The target is an HMA domain-containing protein from Ureaplasma.

Target sequence: MTYLLLTSSNMHCGSCATNIRDALKEFELSNLNVNILSNEIEVEFDENNYQIQQILDSLSKHGFSSEIVEQYKY

Starting minibinder: SREELIRDIIRFLVKVKRRAKTEGVNEEAVVELVDRIIKKLSSASEEKLKKVKEEVENGDIEAFLMPEALEELLEILN

Structure prediction before any mutation:
Amino acid sequence: MTYLLLTSSNMHCGSCATNIRDALKEFELSNLNVNILSNEIEVEFDENNYQIQQILDSLSKHGFSSEIVEQYKY
Amino acid sequence: SREELIRDIIRFLVKVKRRAKTEGVNEEAVVELVDRIIKKLSSASEEKLKKVKEEVENGDIEAFLMPEALEELLEILN
Repeated sequence: MTYLLLTSSNMHCGSCATNIRDALKEFELSNLNVNILSNEIEVEFDENNYQIQQILDSLSKHGFSSEIVEQYKY
Repeated sequence: SREELIRDIIRFLVKVKRRAKTEGVNEEAVVELVDRIIKKLSSASEEKLKKVKEEVENGDIEAFLMPEALEELLEILN
């Protein structure tokens, strides 16, 4: 299981949470938390199913280029 | 569940790590100890995970900026 905390400077819109969830809807995530006020995206997933780069690429494709703040495998 | 316990512990410890970096309080020690604790979570028994979660739920983030408090969590996991 991978824990991933991301930040994106493009999260300041009223529909950003919906759009971020749409960008990640193809992934079977164990957890997804979008905090617009802190510009943070918290994601948990099975690293046997997905790579971190797939998450980042999908977000970037939808306009939410993101940086990794924290990552842990457990 | 075991995974939920681990997630809740990680979410708290990430907040502690970020607070130490933002305020510049014991940053090197806190970062090192938080990373060590998280590495041990995957191999820890559910009873140990429940005890660690209980400790972090009862504490404030600021209490865990002290390296001694983080070392106590490591002792639970040993």

Nothing here is measured in a lab: the structures are predictions, and each effect is judged from the modelled interface.

The first trial swaps V to I at position 14, in the binder's first helix, and predicted affinity increases sharply. Valine packs against only the target's Y3, while isoleucine also reaches E70 and Y72. The extra carbon probably fills space between them, outweighing the loss of the packing and salt bridge that the binder's K17 and K21, respectively, make with E70. This design becomes the parent, the base for further swaps.

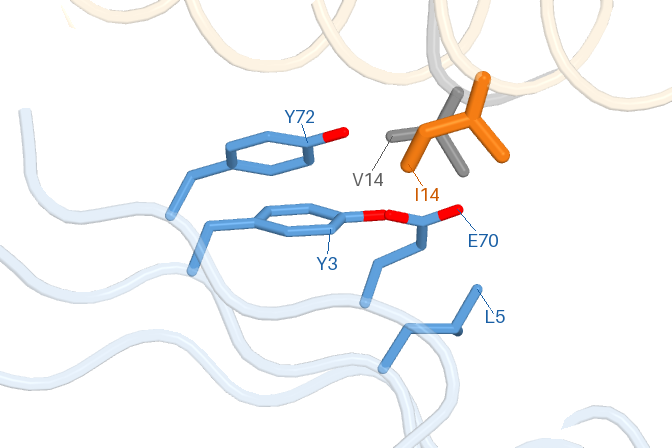
V to I at position 14 near the target's Y3, L5, E70 and Y72, with the old side chain gray, the new one orange and target residues blue. These views use one predicted model apiece and draw its polar contacts as dashes; a bond that most other predictions lack is treated as absent in the text.

Trial 2 pairs V to I at position 34 with D to E at position 35, both in the second helix, and the modelled interface improves. Residue 34 only grazes the target's Y72 either way, and residue 35 gives up its hydrogen bond to that tyrosine. Elsewhere in the binder, K17 packs against E70 again and I10 loses contact with Y72. These shifts don't clearly explain the gain, and neither swap can be credited alone. Both are carried forward.

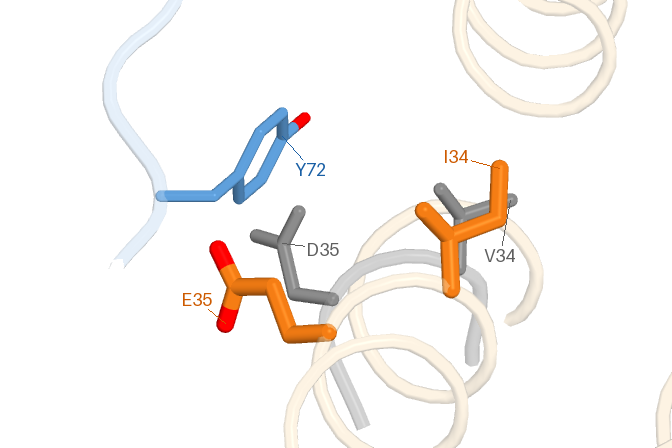
V to I at position 34 and D to E at position 35, beside the target's Y72.

With I to K at position 10, in the first helix, computed binding drops steeply. The isoleucine lies against the target's Y3 and Y74, and with lysine the complex cannot be modelled with confidence. Losing a branched hydrophobic side chain between those rings is the likely cause, and burying a charge would add to the cost. The parent stays.

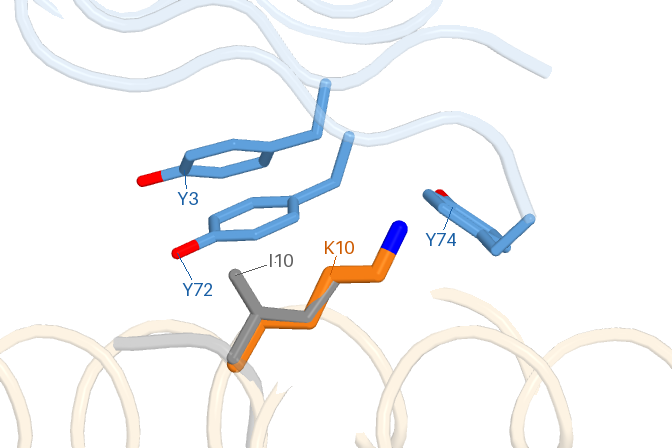
I to K at position 10, laid onto the parent's pose, with the target's Y3, Y72 and Y74.

Swapping E to K at position 3, near the start of the first helix, is predicted to be neutral. Glutamate brushes the target's M1, and lysine brushes M1 and S30. Such glancing contact seems to leave charge unimportant here, and the swap is not kept.

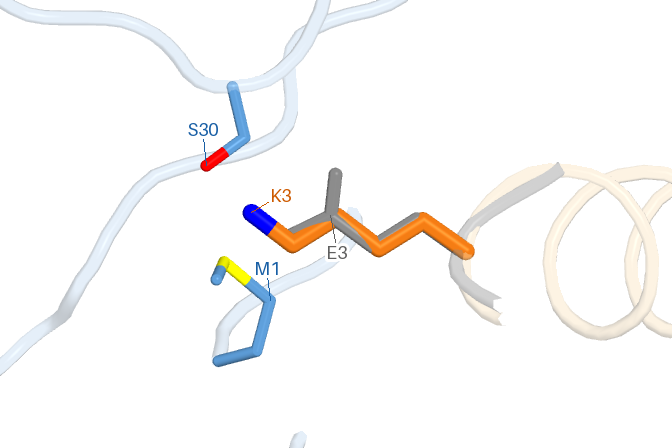
E to K at position 3, with the target's M1 and S30.

Trial 5, A to E at position 29 in the second helix, leaves predicted affinity about where it was. Neither side chain makes lasting contact with the target, so the new charge has no evident partner. The parent is unchanged.

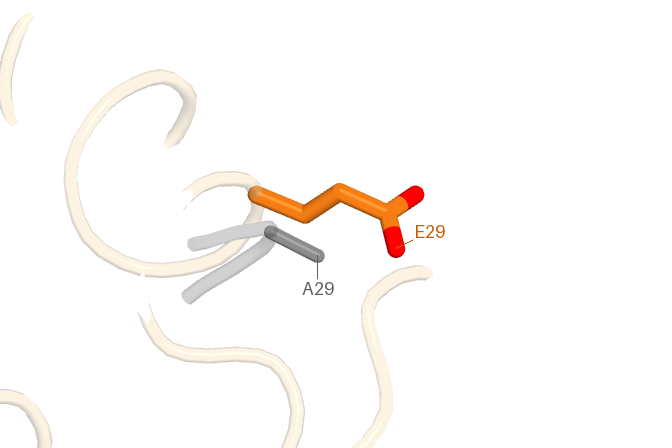
A to E at position 29, with no target residue close enough to draw.

Next come D to G at position 8 and S to G at position 42, which together are expected to help. Residue 8, in the first helix, stays clear of the target. In the second helix, serine 42 packs against the target's Y74, whereas glycine hardly meets it. Glycine usually destabilizes helices, so the gain is not obvious. The ring may benefit from extra room, or removing an aspartate may suit the acidic target face, but the two effects are not separated. This pair joins the parent.

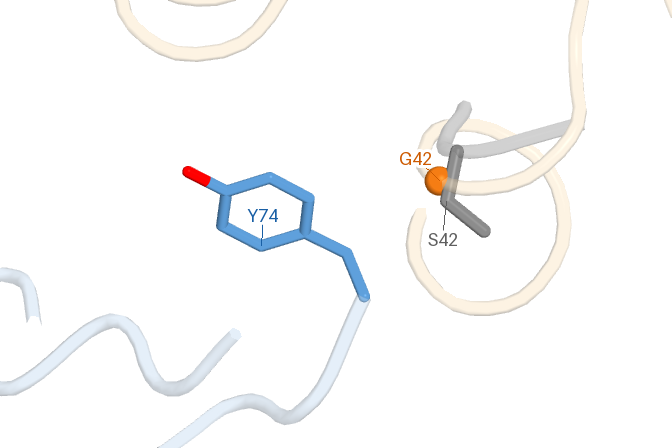
S to G at position 42, beside the target's Y74.

For K to S at position 39, in the second helix, computed binding holds steady. Both residues just skim the target's K73, so the lysine's length and charge appear to matter little. The swap is dropped.

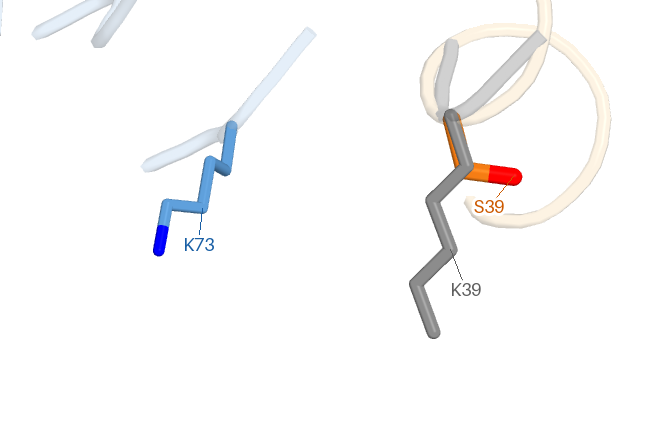
K to S at position 39, beside the target's K73.

Trial 8 swaps R to H at position 7, in the first helix, and the modelled interface deteriorates badly. Arginine packs against the target's N31 and E44 and forms a salt bridge with E44. Histidine keeps the packing but offers only a hydrogen bond, and the binder's K17 stops packing against E70. A shorter, mostly uncharged ring seems a poor substitute beside this glutamate, so arginine stays.

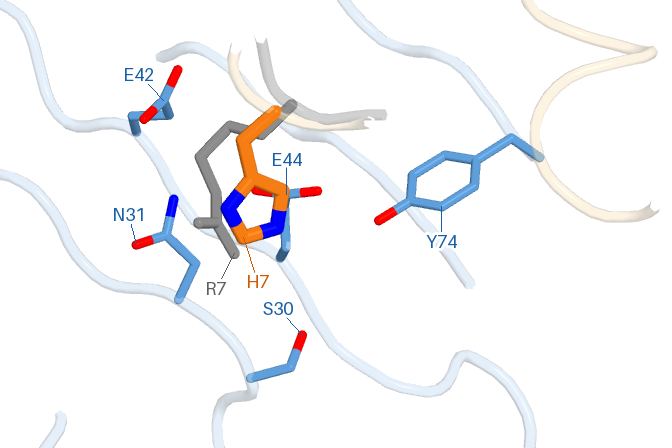
R to H at position 7, with the target's S30, N31, E42, E44 and Y74.

Combining E to Q at position 3 with R to S at position 7 is predicted to be deleterious. The glutamine gains hydrogen bonds to the target's E44 and Y74. Serine also hydrogen bonds to E44, but arginine's packing and salt bridge are gone. The binder's R11 now packs against the target's E42, while K17 loses its packing on E70. The new contacts may partly offset the missing arginine, though neither swap is tested alone. Neither is kept.

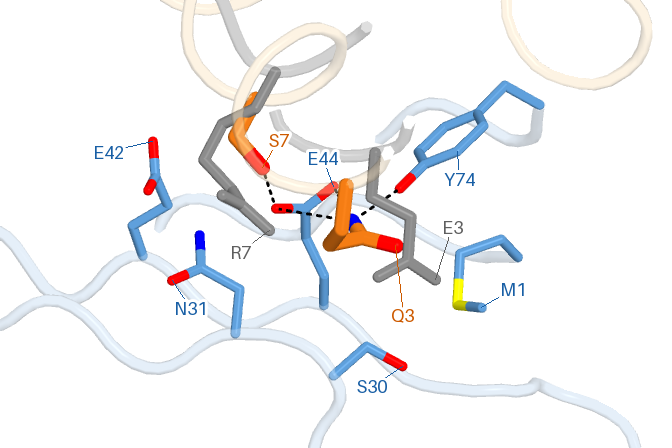
E to Q at position 3 and R to S at position 7, with the target's M1, S30, N31, E42, E44 and Y74.

In trial 10, K to Y at position 39 and G to F at position 42 together decrease predicted affinity greatly. Both new rings pack against the target's Y72, and the phenylalanine also meets Y74. Meanwhile the binder's I6 and I10 come away from Y74, and I14 from Y3. The added bulk on the second helix appears to pry the first helix off its contacts. The parent stands.

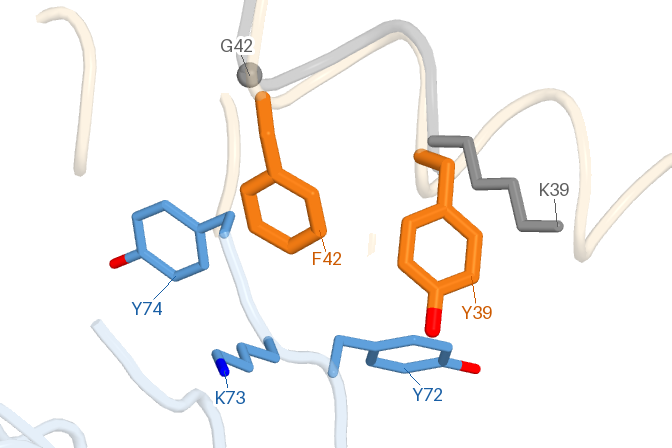
K to Y at position 39 and G to F at position 42, with the old binder laid onto the new pose and the target's Y72, K73 and Y74.

R to E at position 7 is expected to hurt severely. The glutamate hydrogen bonds to the target's N31, but in place of the salt bridge it puts a negative charge near E42 and E44, which probably repel it. The binder's K17 also loses its packing against E70. The swap is discarded.

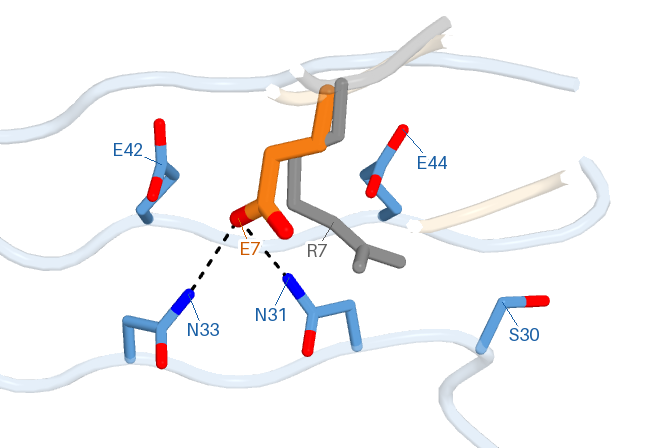
R to E at position 7, with the target's S30, N31, N33, E42 and E44.

Trial 12 repeats K to S at position 39 and adds E to I at position 55, with no appreciable effect on the modelled interface. Residue 39 still only skims the target's K73, and residue 55, in the third helix, makes no steady contact in either form. The parent carries on without them.

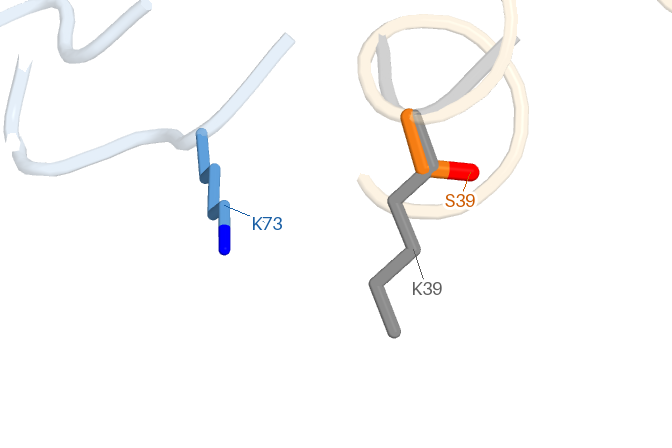
K to S at position 39, near the target's K73.

When the swap is R to K at position 7, computed binding goes down a long way. Lysine retains the positive charge, yet only brushes the target's N31, E42 and E44 and forms no salt bridge. Charge alone is apparently not enough, and arginine's reach and flat guanidinium group probably matter too. Arginine is retained.

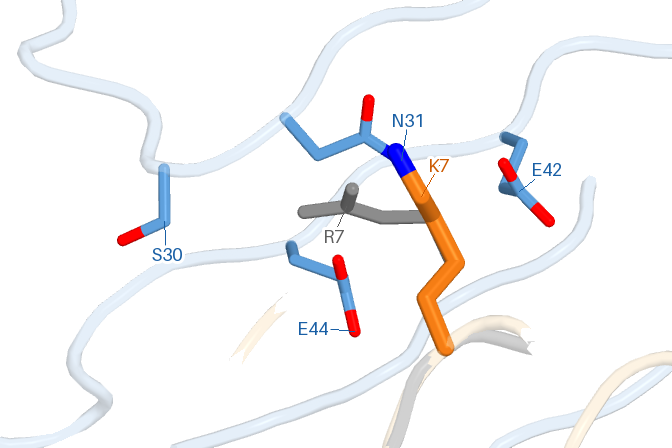
R to K at position 7, with the target's S30, N31, E42 and E44.

Trial 14, I to T at position 10, is predicted to be strongly deleterious. Threonine is branched like isoleucine but smaller and polar, and it yields no reliable model of the complex. Presumably it cannot supply the hydrophobic surface that meets the target's Y3 and Y74. The parent keeps isoleucine.

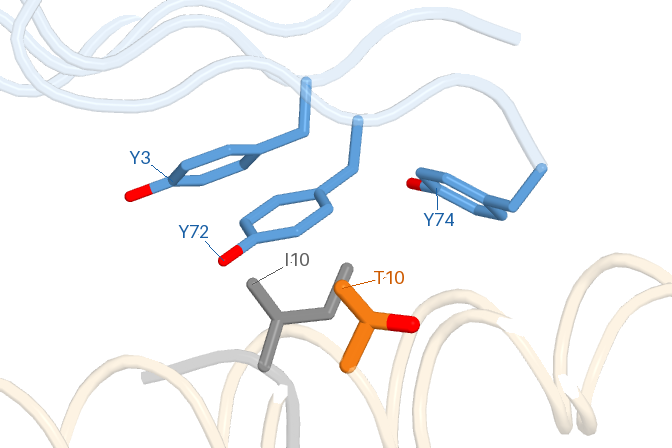
I to T at position 10, with the target's Y3, Y72 and Y74.

V to A at position 31 with I to V at position 38, both in the second helix, is expected to make little difference. The binder's residue 31 stays off the interface, while valine 38 keeps the packing against the target's Y72 and adds Y74. The binder's R7 gains packing against the target's E42, and I34 against Y72, but K17 loses its hydrogen bond to Y72. These changes may cancel, and the pair is not adopted.

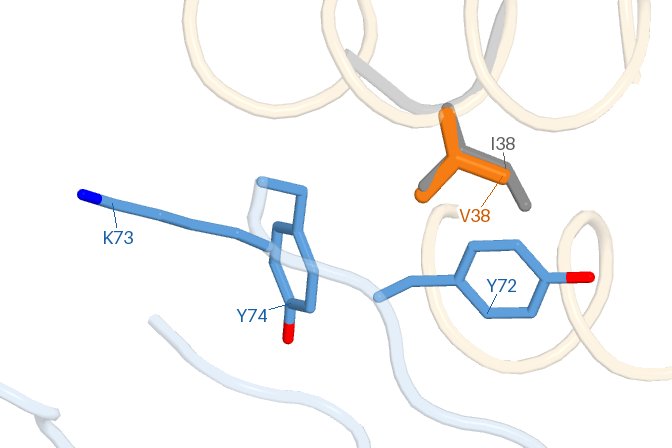
I to V at position 38, with the target's Y72, K73 and Y74.

After K to F at position 17, in the first helix, predicted affinity falls sharply. Lysine packs against the target's E70, forms a salt bridge with it and hydrogen bonds to Y72. Phenylalanine can make neither polar interaction, which may be why no trustworthy pose emerges. Lysine stays.

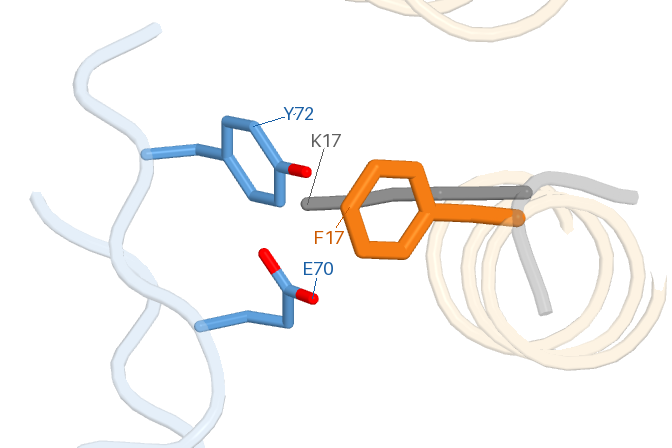
K to F at position 17, with the target's E70 and Y72.

Trial 17 swaps R to Y at position 7, and the modelled interface deteriorates markedly. Tyrosine finds other partners on the target, packing against Y3 and E42 and hydrogen bonding to N33 and E42. These apparently cannot replace arginine's hold on N31 and E44, and the parent is unchanged.

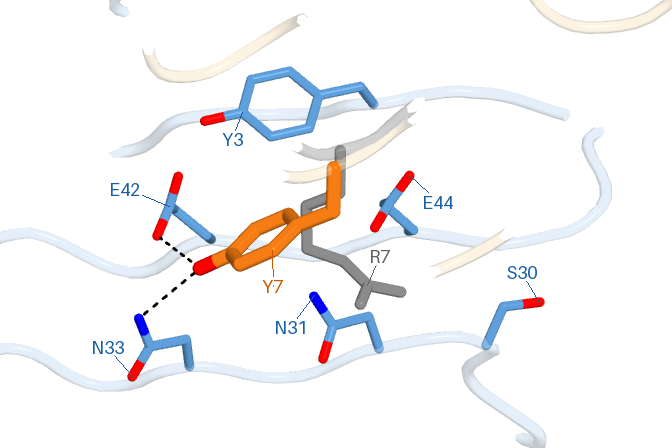
R to Y at position 7, with the target's Y3, S30, N31, N33, E42 and E44.

With I to V at position 10, computed binding goes down heavily. Valine still packs against the target's Y3 but no longer against Y74. It is hydrophobic and just one carbon smaller, which suggests that this site needs enough length to span both rings. The swap is not kept.

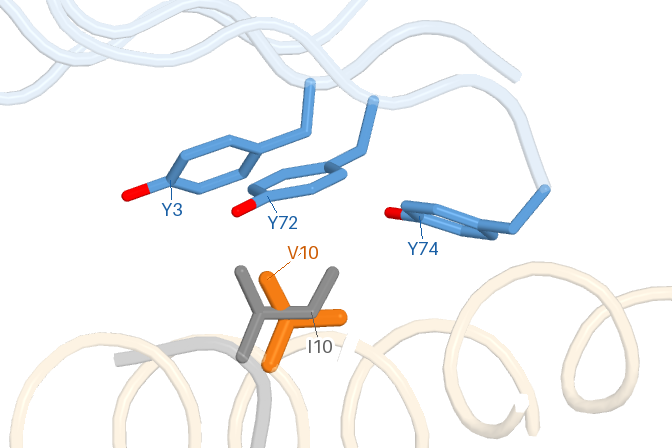
I to V at position 10, with the target's Y3, Y72 and Y74.

The best design is therefore the parent from trial 6, with a confidently modelled interface and far higher predicted affinity than the start. It carries G8, I14, I34, E35 and G42.

Final sequence: SREELIRGIIRFLIKVKRRAKTEGVNEEAVVELIERIIKKLGSASEEKLKKVKEEVENGDIEAFLMPEALEELLEILN

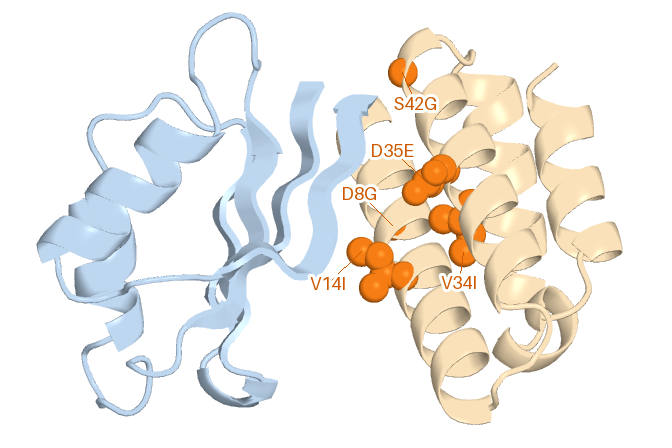
The final complex, with the target pale blue, the binder pale orange and side chains that differ from the start as orange spheres.

The predictions favor a binder that lays one helix across the target's strands, matching tyrosines with aliphatic side chains and glutamates with positive ones. Isoleucine is preferred at position 10, spanning the target's Y3 and Y74, and at position 14, reaching Y3, E70 and Y72. The binder's I6 adds packing against Y74, and position 38 covers Y72 with isoleucine or, apparently, valine.

Around this core, the models favor arginine specifically at position 7, against the target's E44, and lysine over phenylalanine at position 17, against E70 and Y72. The binder's R11 and R18 form salt bridges with the target's E42 and E40, though neither is varied. Binder positions 3, 29, 39 and 55 look tolerant of the swaps predicted to be neutral there. The predictions argue against replacing R7, even with lysine, against smaller or polar residues at position 10, and against placing aromatic rings at positions 39 and 42 together.